The site on this target, a phosphoribosyl-ATP pyrophosphatase from Coriobacteriia, posed a problem of mixed chemistry. Its helices and adjoining loops placed aliphatic and aromatic surfaces beside charged and polar groups, so a binder had to bury the former without stranding the latter. All structures and binding effects described here came from prediction, not from laboratory tests.

The target sequence was: MGERTANVQPGNIGETITGLAQVIAARRDASPEKSYTARLLQGGEDYVLKKVCEEAVEVALACKDNDHDHIRYEAADLVYHLMVVLERYGVGIDELAGELDARRH

The starting binder, a nanobody numbered sequentially along its chain, was: QVQLQESGGGLVQPGGSLRLSCAASGFLFEYLDMRWYRQAPGEEREFVAFIGALRGRTNYADSVKGRFTISRDNGKNTLYLQMNSLKPEDTAVYFCVAEEYYEPPSWGQGTQVTVSS

In silico complex, binder last:
């Protein structure tokens, strides 16, 4: 892990989120000893729920530090852990999109 | 867990060609970033080539540009490395490597390529 976040290349957020959602779902039955995502999906629910809260705090702290790359890093962690929560509780990413689209106007 | 198995290595004369394959199982191959690395005796592992998941972008080490081509067939869950104009310095064990979200990379066992008269 030489470079931390300084060398992150831009991506397509829609393609990334769609792919990430499918990867998280595919980990539902993976071994929690070998997969972090499986551990979050299969372990005690307080653990994954606290991770979401923790990452939200880390985003706020990075913002107060005015640290651009760190904000990107913590925001990515927050999005990932939130998507794991959605999968764990059966809320599809398409349902999230519908919810957001309903907030036009 | 992604499992990777390389094949297609062997002995070839300088100027010859080989095509390496890496069969992937146990996960959604199309979402994996894939790489080839090689390791000659007494040397550290060296990056050879990269092919990205979604957009399929490629990148190569300078030492192999124009001679090697990385490709993938998502329908067959297989990664390829076409190696042309082989030189003795290409002699190494070649490894395929898969990278996925929030997981450590997965490595194959390697396949030996030997380029000599």
């Amino acid at each position: 892990m030489g470079e931390r976040t300084a060398n992150v290349q831009p991506g397509n957020i829609g393609e990334t989120i769609t792919g990430l959602a499918q990867v998280i779902a595919a980990r539902r039955d993976a071994s929690p000893e070998k997969s972090y995502t499986a551990r979050l999906l299969q372990g005690g629910e307080d653990y994954v729920l606290k991770k979401v809260c923790e990452e939200a705090v880390e985003v706020a702290l990075a913002c107060k530090d005015n640290d651009h790359d760190h904000i990107r890093y913590e925001a990515a962690d927050l999005v990932y852990h939130l998507m794991v929560v959605l999968e764990r509780y059966g809320v599809g990413i398409d349902e999230l999109a519908g919810e957001l689209d309903a907030r036009r106007h | 867990q992604v499992q990777l198995q390389e094949s297609g290595g062997g002995l070839v004369q300088p100027g010859g060609s080989l095509r390496l394959s890496c069969a992937a199982s146990g996960f959604l191959f199309e979402y994996l970033d894939m790489r080839w690395y090689r390791q000659a005796p007494g040397e550290e592992r060296e990056f050879v080539a990269f092919i990205g998941a979604l957009r399929g972008r490629t990148n190569y080490a300078d030492s192999v540009k124009g001679r090697f081509t990385i490709s993938r067939d998502n329908g067959k869950n297989t990664l390829y490395l076409q190696m042309n104009s082989l030189k003795p310095e290409d002699t190494a064990v070649y490894f395929c490597v898969a990278e996925e979200y929030y997981e450590p990379p997965s490595w194959g066992q390697g396949t030996q390529v030997t380029v000599s008269s």

Each trial mutated the incumbent, the best design so far. Mutations always refer to the binder, whose contacts came mainly from its three variable loops, CDR1 to CDR3.

With Tyr101Ile and Tyr102Trp in place in trial 1, the binder was predicted to underperform the incumbent. In CDR3, Tyr101 had rested on the target's Leu20 and Val23, while Tyr102 had lain against target Tyr36 and Tyr80 and hydrogen-bonded to Asp77. The variant could not be placed reliably, so its contacts were unknown. Isoleucine, though hydrophobic, may have lacked the reach of a ring.

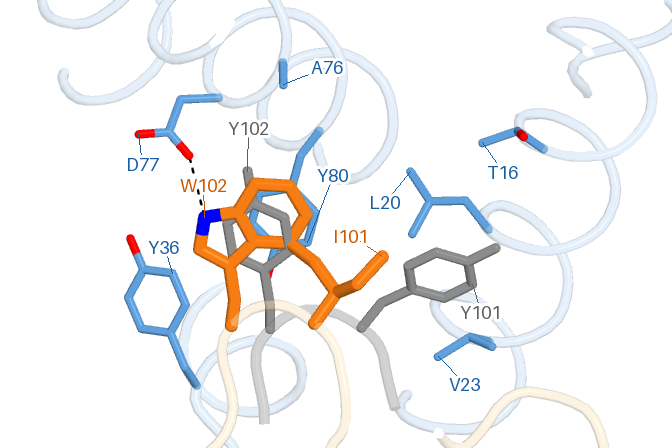
Tyr101Ile and Tyr102Trp near target Leu20, Val23, Tyr36, Asp77 and Tyr80, with old side chains gray, new ones orange and target residues blue. In every panel, a dashed line is a polar contact in that particular model; a bond that most other predictions lack is treated as absent in the text.

Carrying Leu28Ile and Tyr101Lys, the binder of trial 2 was impaired in predicted binding. Leu28 of CDR1 had touched the target's Gln22. No dependable pose emerged, but a charged lysine would plausibly suit target Leu20 and Val23 poorly, and isoleucine's branching could also have disturbed CDR1.

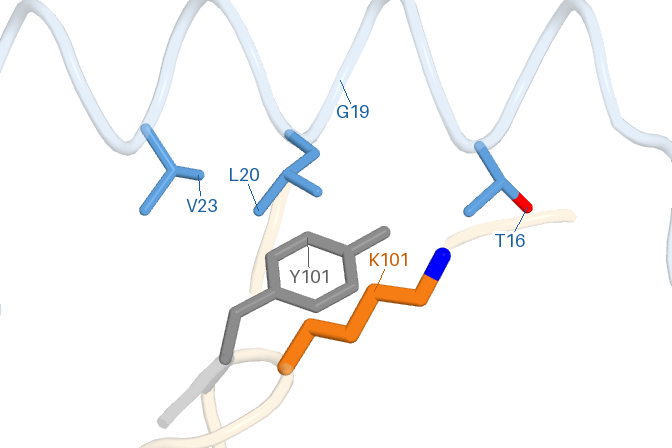
Tyr101Lys, laid onto the earlier design's pose, near target Gly19, Leu20 and Val23.

The Tyr31Asn and Leu54Asn variant of trial 3 had lower computed affinity than the incumbent. Tyr31 of CDR1 had covered target Gly19, Gln22 and Val23 and hydrogen-bonded to Gln22, while Leu54 of CDR2 had leaned on target Glu15. The variant's position was uncertain; two small amides probably offered too little surface to cover this helix.

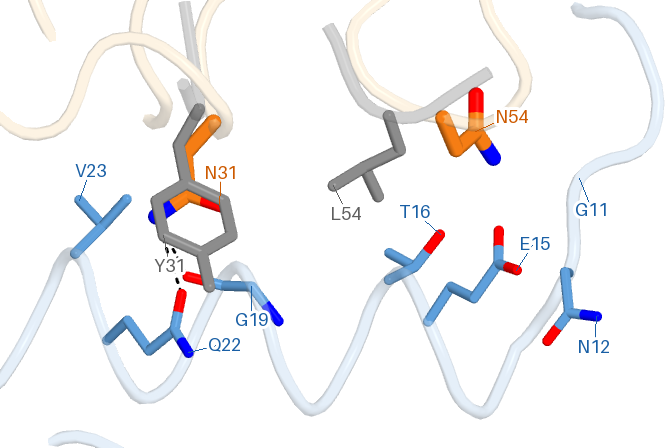
Tyr31Asn and Leu54Asn near target Glu15, Gly19, Gln22 and Val23.

When the Leu54His and Tyr102Trp variant was set against the incumbent in trial 4, its modelled binding was inferior. Histidine put a polar ring where leucine had met target Glu15, and tryptophan enlarged the ring beside target Tyr36 and Tyr80. Without a trustworthy pose or a single mutant, the loss could be assigned to neither.

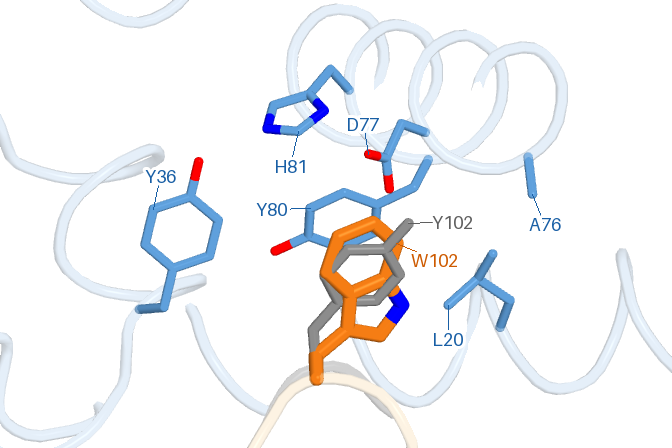
Tyr102Trp, laid onto the earlier design's pose, near target Tyr36, Asp77 and Tyr80.

In trial 5, the expected effect of Tyr31His and Tyr102Arg on affinity was detrimental. Arginine might in principle have paired with the target's Asp77, but no convincing complex formed in the model. The pair gave up two tyrosine rings, and perhaps their packing against target Val23, Tyr36 and Tyr80.

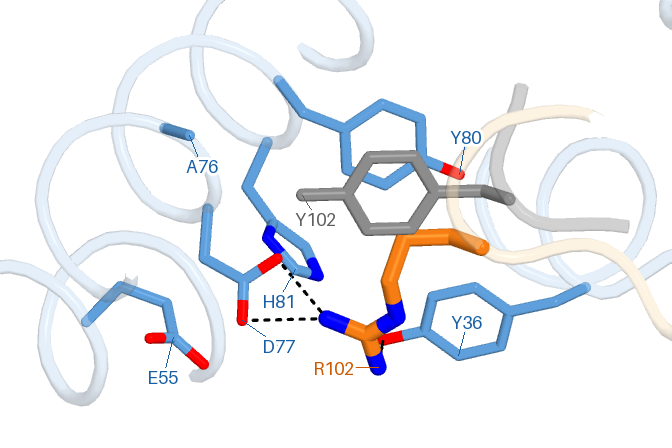
Tyr102Arg near target Tyr36, Asp77 and Tyr80.

Tyr31Leu and Leu54Asp, in trial 6, left predicted affinity compromised. The binding geometry was unresolved, but both mutations carried chemical risks. Leucine could not reproduce the hydrogen bond to target Gln22, and aspartate brought a negative charge toward target Glu15.

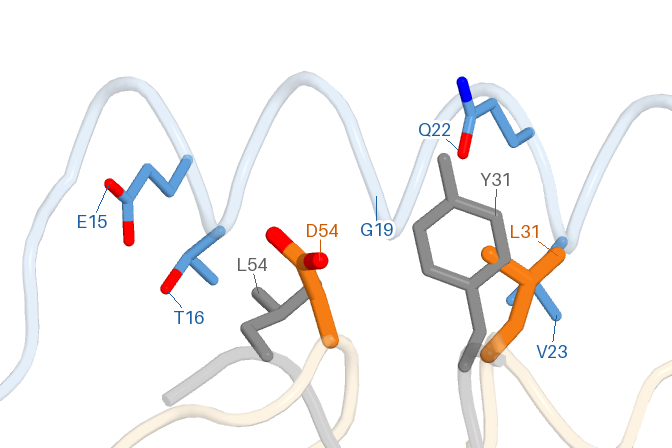
Tyr31Leu and Leu54Asp near target Glu15, Gly19, Gln22 and Val23.

With Phe27Leu and Tyr102Phe in trial 7, the binder fell short of the incumbent in the prediction. Phe27 of CDR1 had contacted the target's Val23, Ala26 and Arg27. Leucine shrank that side chain, while phenylalanine at 102 lacked a hydroxyl to offer target Asp77. Losing that donor was a plausible cost, although no firm pose was available to show it.

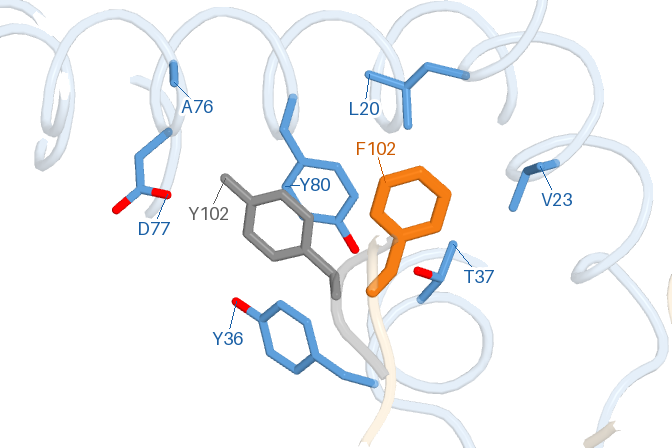
Tyr102Phe, laid onto the earlier design's pose, near target Tyr36, Asp77 and Tyr80.

Carrying Tyr31His and Glu103Thr, the binder of trial 8 was also impaired in modelled binding. Glu103 of CDR3 had touched target Arg27 and Ser35 and hydrogen-bonded to Ser35, Thr37 and the backbone of Tyr36 and Thr37. The variant had no credible placement. Short, neutral threonine was unlikely to sustain that network, though histidine at 31 may have shared the blame.

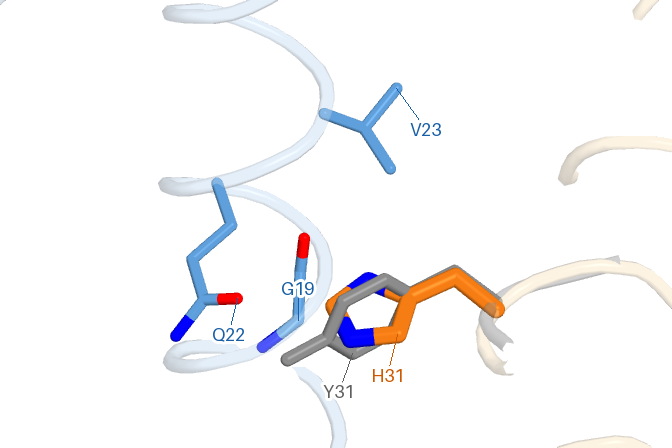
Tyr31His, laid onto the earlier design's pose, near target Gly19, Gln22 and Val23.

The Tyr101Trp and Tyr102Trp variant of trial 9 had far higher predicted affinity and became the incumbent. Trp101 kept target Leu20 and Val23, extended over Gly19, and made a backbone hydrogen bond to target Arg27. Trp102 kept target Tyr36, Tyr80 and the hydrogen bond to Asp77, and added packing on Ala76 and Asp77. The binder's Leu28 also reached target Val23.

The larger indole rings apparently filled the site more completely, while an indole NH could still serve as a donor. Since Trp102 had appeared in two losing variants, its value seemed to depend on the accompanying mutation, and the credit belonged to the pair.

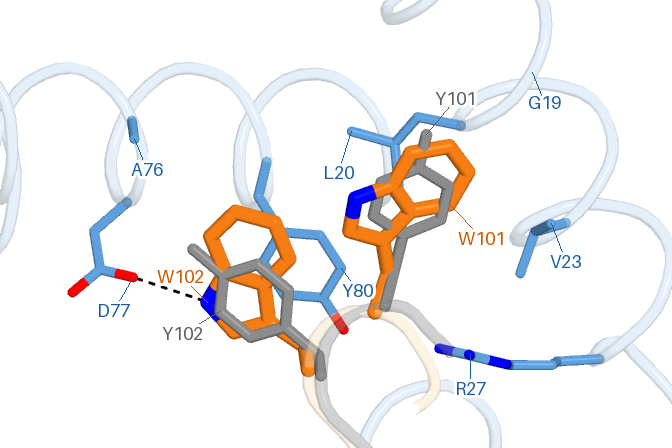
Tyr101Trp and Tyr102Trp near target Gly19, Leu20, Val23, Ala76, Asp77 and Tyr80.

Set against this new incumbent, the Leu28Val and Arg57Tyr variant of trial 10 was far inferior in computed binding. Valine lost leucine's contacts with target Gln22 and Val23 and only grazed Ala26. In CDR2, Arg57 had touched target Gln9 and hydrogen-bonded to the backbone of Pro10, whereas tyrosine found no lasting partner. The backbone hydrogen bond from Trp101 also vanished, suggesting a wider loosening of the interface.

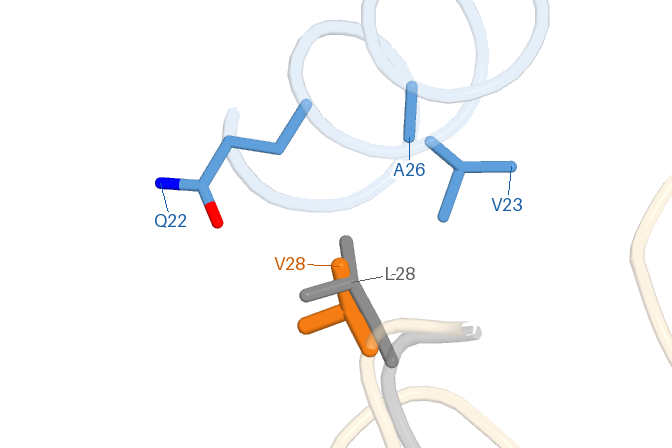
Leu28Val near target Gln22, Val23 and Ala26.

In trial 11, the predicted effect of Phe27Ile and Arg55Ser was beneficial, and both were carried forward. The binder's Phe27 by then touched only the target's Arg27, as did isoleucine. Serine at 55 in CDR2 gave up a salt bridge with target Glu15 and made no stable contact, and the binder's Arg57 lost its hydrogen bond to target Pro10. The contacts therefore did not explain the gain.

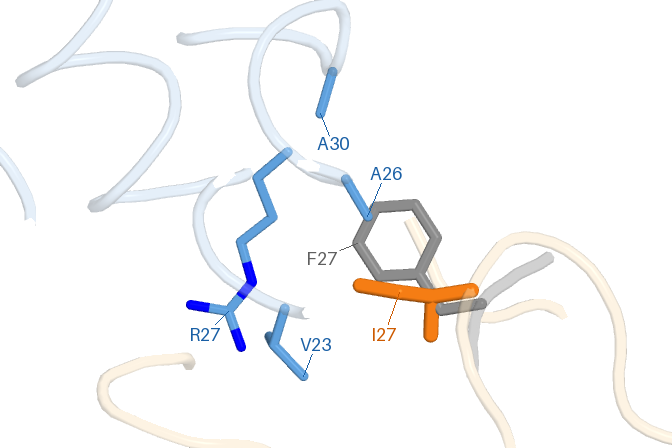
Phe27Ile near target Val23, Ala26 and Arg27.

Glu100Asp and Trp102Ile, in trial 12, left expected affinity severely compromised. Glu100 of CDR3 had formed a salt bridge with target Arg27, and aspartate offered the same charge with less reach. Isoleucine had neither a ring for target Tyr36 and Tyr80 nor a donor for Asp77. Either change could have explained why the model found no reliable pose.

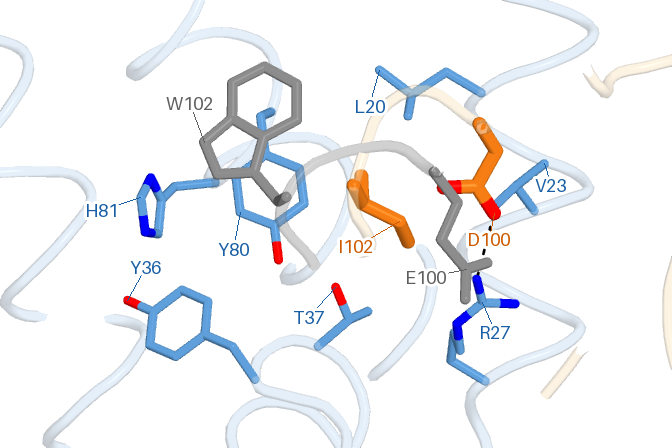
Glu100Asp and Trp102Ile near target Arg27, Tyr36 and Tyr80.

With Leu28Phe and Arg57Tyr in trial 13, the binder was predicted to roughly match the incumbent, which was retained. Phenylalanine kept target Gln22 and Val23 and added Ala26, and tyrosine packed on target Gln9, which Arg57 by then only brushed. Extra contact thus brought no evident gain. The result cast suspicion on valine in trial 10, although Arg57 had then had a hydrogen bond to lose.

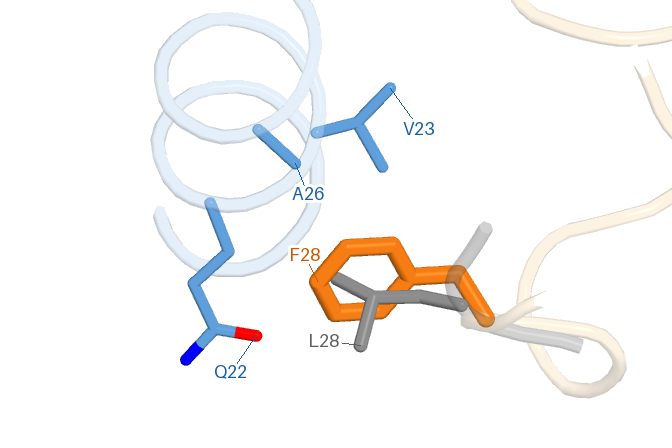
Leu28Phe near target Gln22, Val23 and Ala26.

Carrying Trp101Tyr and Trp102Tyr, the binder of trial 14 was greatly impaired in predicted binding. The restored tyrosines kept the hydrogen bonds to target Arg27 and Asp77 but lost packing on Gly19, Ala76 and Asp77. The binder's Leu28 also left target Val23, and its framework residue Gln1 left target Lys34. Because those hydrogen bonds survived, the tryptophans' advantage most likely lay in packing.

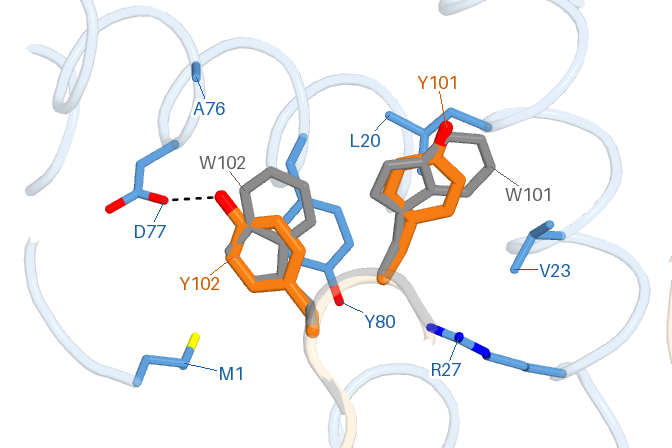
Trp101Tyr and Trp102Tyr near target Leu20, Val23, Arg27, Asp77 and Tyr80.

The Glu100Asp and Glu103Ile variant of trial 15 had far lower modelled affinity. In the incumbent, both glutamates formed salt bridges with target Arg27, and Glu103 still hydrogen-bonded to target residues 35 to 37. The variant's orientation was undetermined, but shortening one acid and making the other hydrophobic probably undermined this polar cluster.

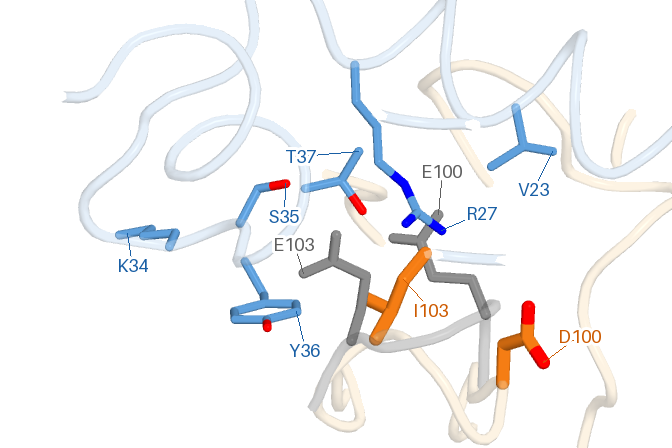
Glu100Asp and Glu103Ile, laid onto the earlier design's pose, near target Arg27, Ser35, Tyr36 and Thr37.

Compared with the incumbent, the Glu103Asp and Pro104Leu variant of trial 16 was far inferior in expected binding, and it yielded no dependable complex. Aspartate may have been too short to reach both target Arg27 and Thr37. Pro104 had only skimmed target Lys34, but its rigid ring may have helped to shape CDR3.

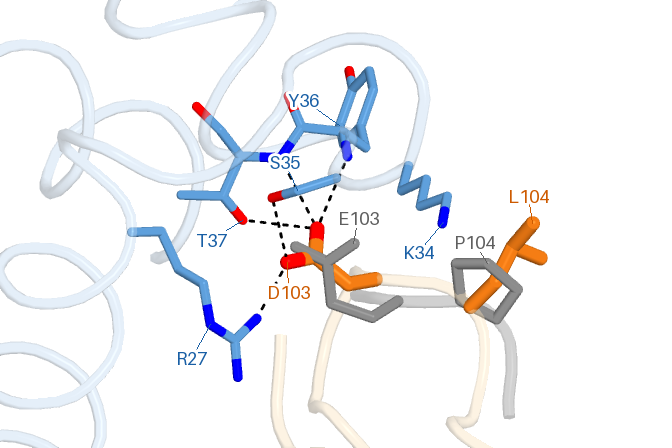
Glu103Asp and Pro104Leu near target Arg27, Lys34, Ser35 and Thr37.

In trial 17, the computed effect of Leu54Tyr and Trp101Tyr was strongly detrimental. Leu54 had fitted against target Glu15 and Thr16, where tyrosine may have been too bulky, and the smaller ring at 101 may have uncovered target Gly19. With the pose in doubt, both explanations remained inferences.

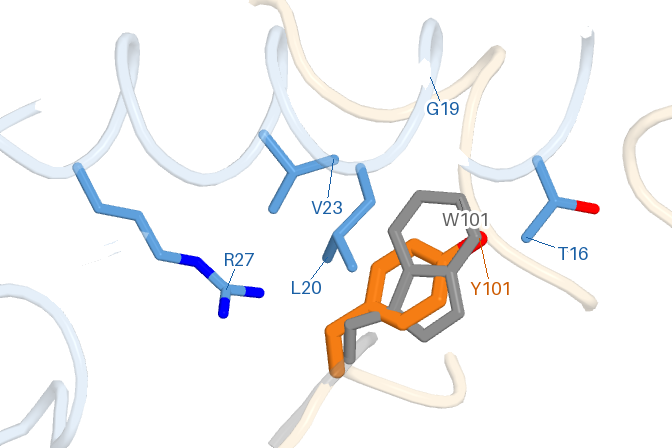
Trp101Tyr near target Gly19, Leu20, Val23 and Arg27.

The best design overall was that of trial 11, carrying Phe27Ile, Arg55Ser, Tyr101Trp and Tyr102Trp. It was predicted to bind far better than the starting nanobody, with moderate confidence in its modelled interface.

Its sequence was: QVQLQESGGGLVQPGGSLRLSCAASGILFEYLDMRWYRQAPGEEREFVAFIGALSGRTNYADSVKGRFTISRDNGKNTLYLQMNSLKPEDTAVYFCVAEEWWEPPSWGQGTQVTVSS

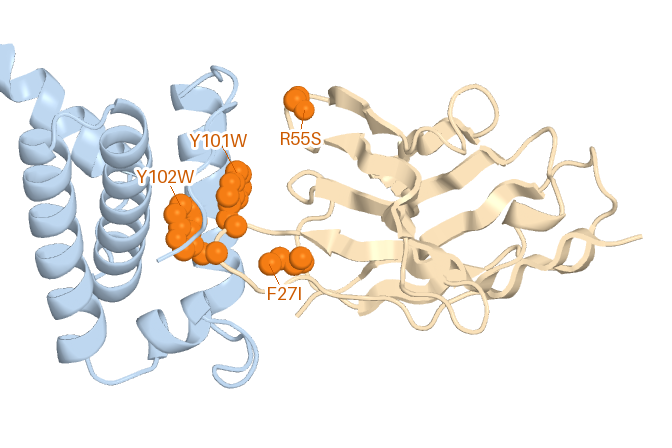
The whole final complex, with the target pale blue, the binder pale orange and side chains that differ from the start as orange spheres.

The predictions favored a binder centered on CDR3. Paired tryptophans suited positions 101 and 102, the first covering target Gly19, Leu20 and Val23, the second lying against Tyr36, Ala76 and Tyr80 while hydrogen-bonding to Asp77. Full-length glutamates at binder positions 100 and 103 flanked them, engaging target Arg27 and, from 103, residues 35 to 37. Around this core, the favored binder had tyrosine at 31, leucine at 54, and leucine or possibly phenylalanine at 28. Isoleucine at 27 with serine at 55 was also favored, and a salt bridge to target Glu15 appeared dispensable.

Because mutations always came in pairs, the warnings were less certain for any one position. Still, the predictions argued against smaller or charged side chains at binder positions 101 and 102, shortened or neutral ones at 103, aspartate at 100, β-branched residues at 28, and replacing Tyr31 or Leu54 with any of the residues tried.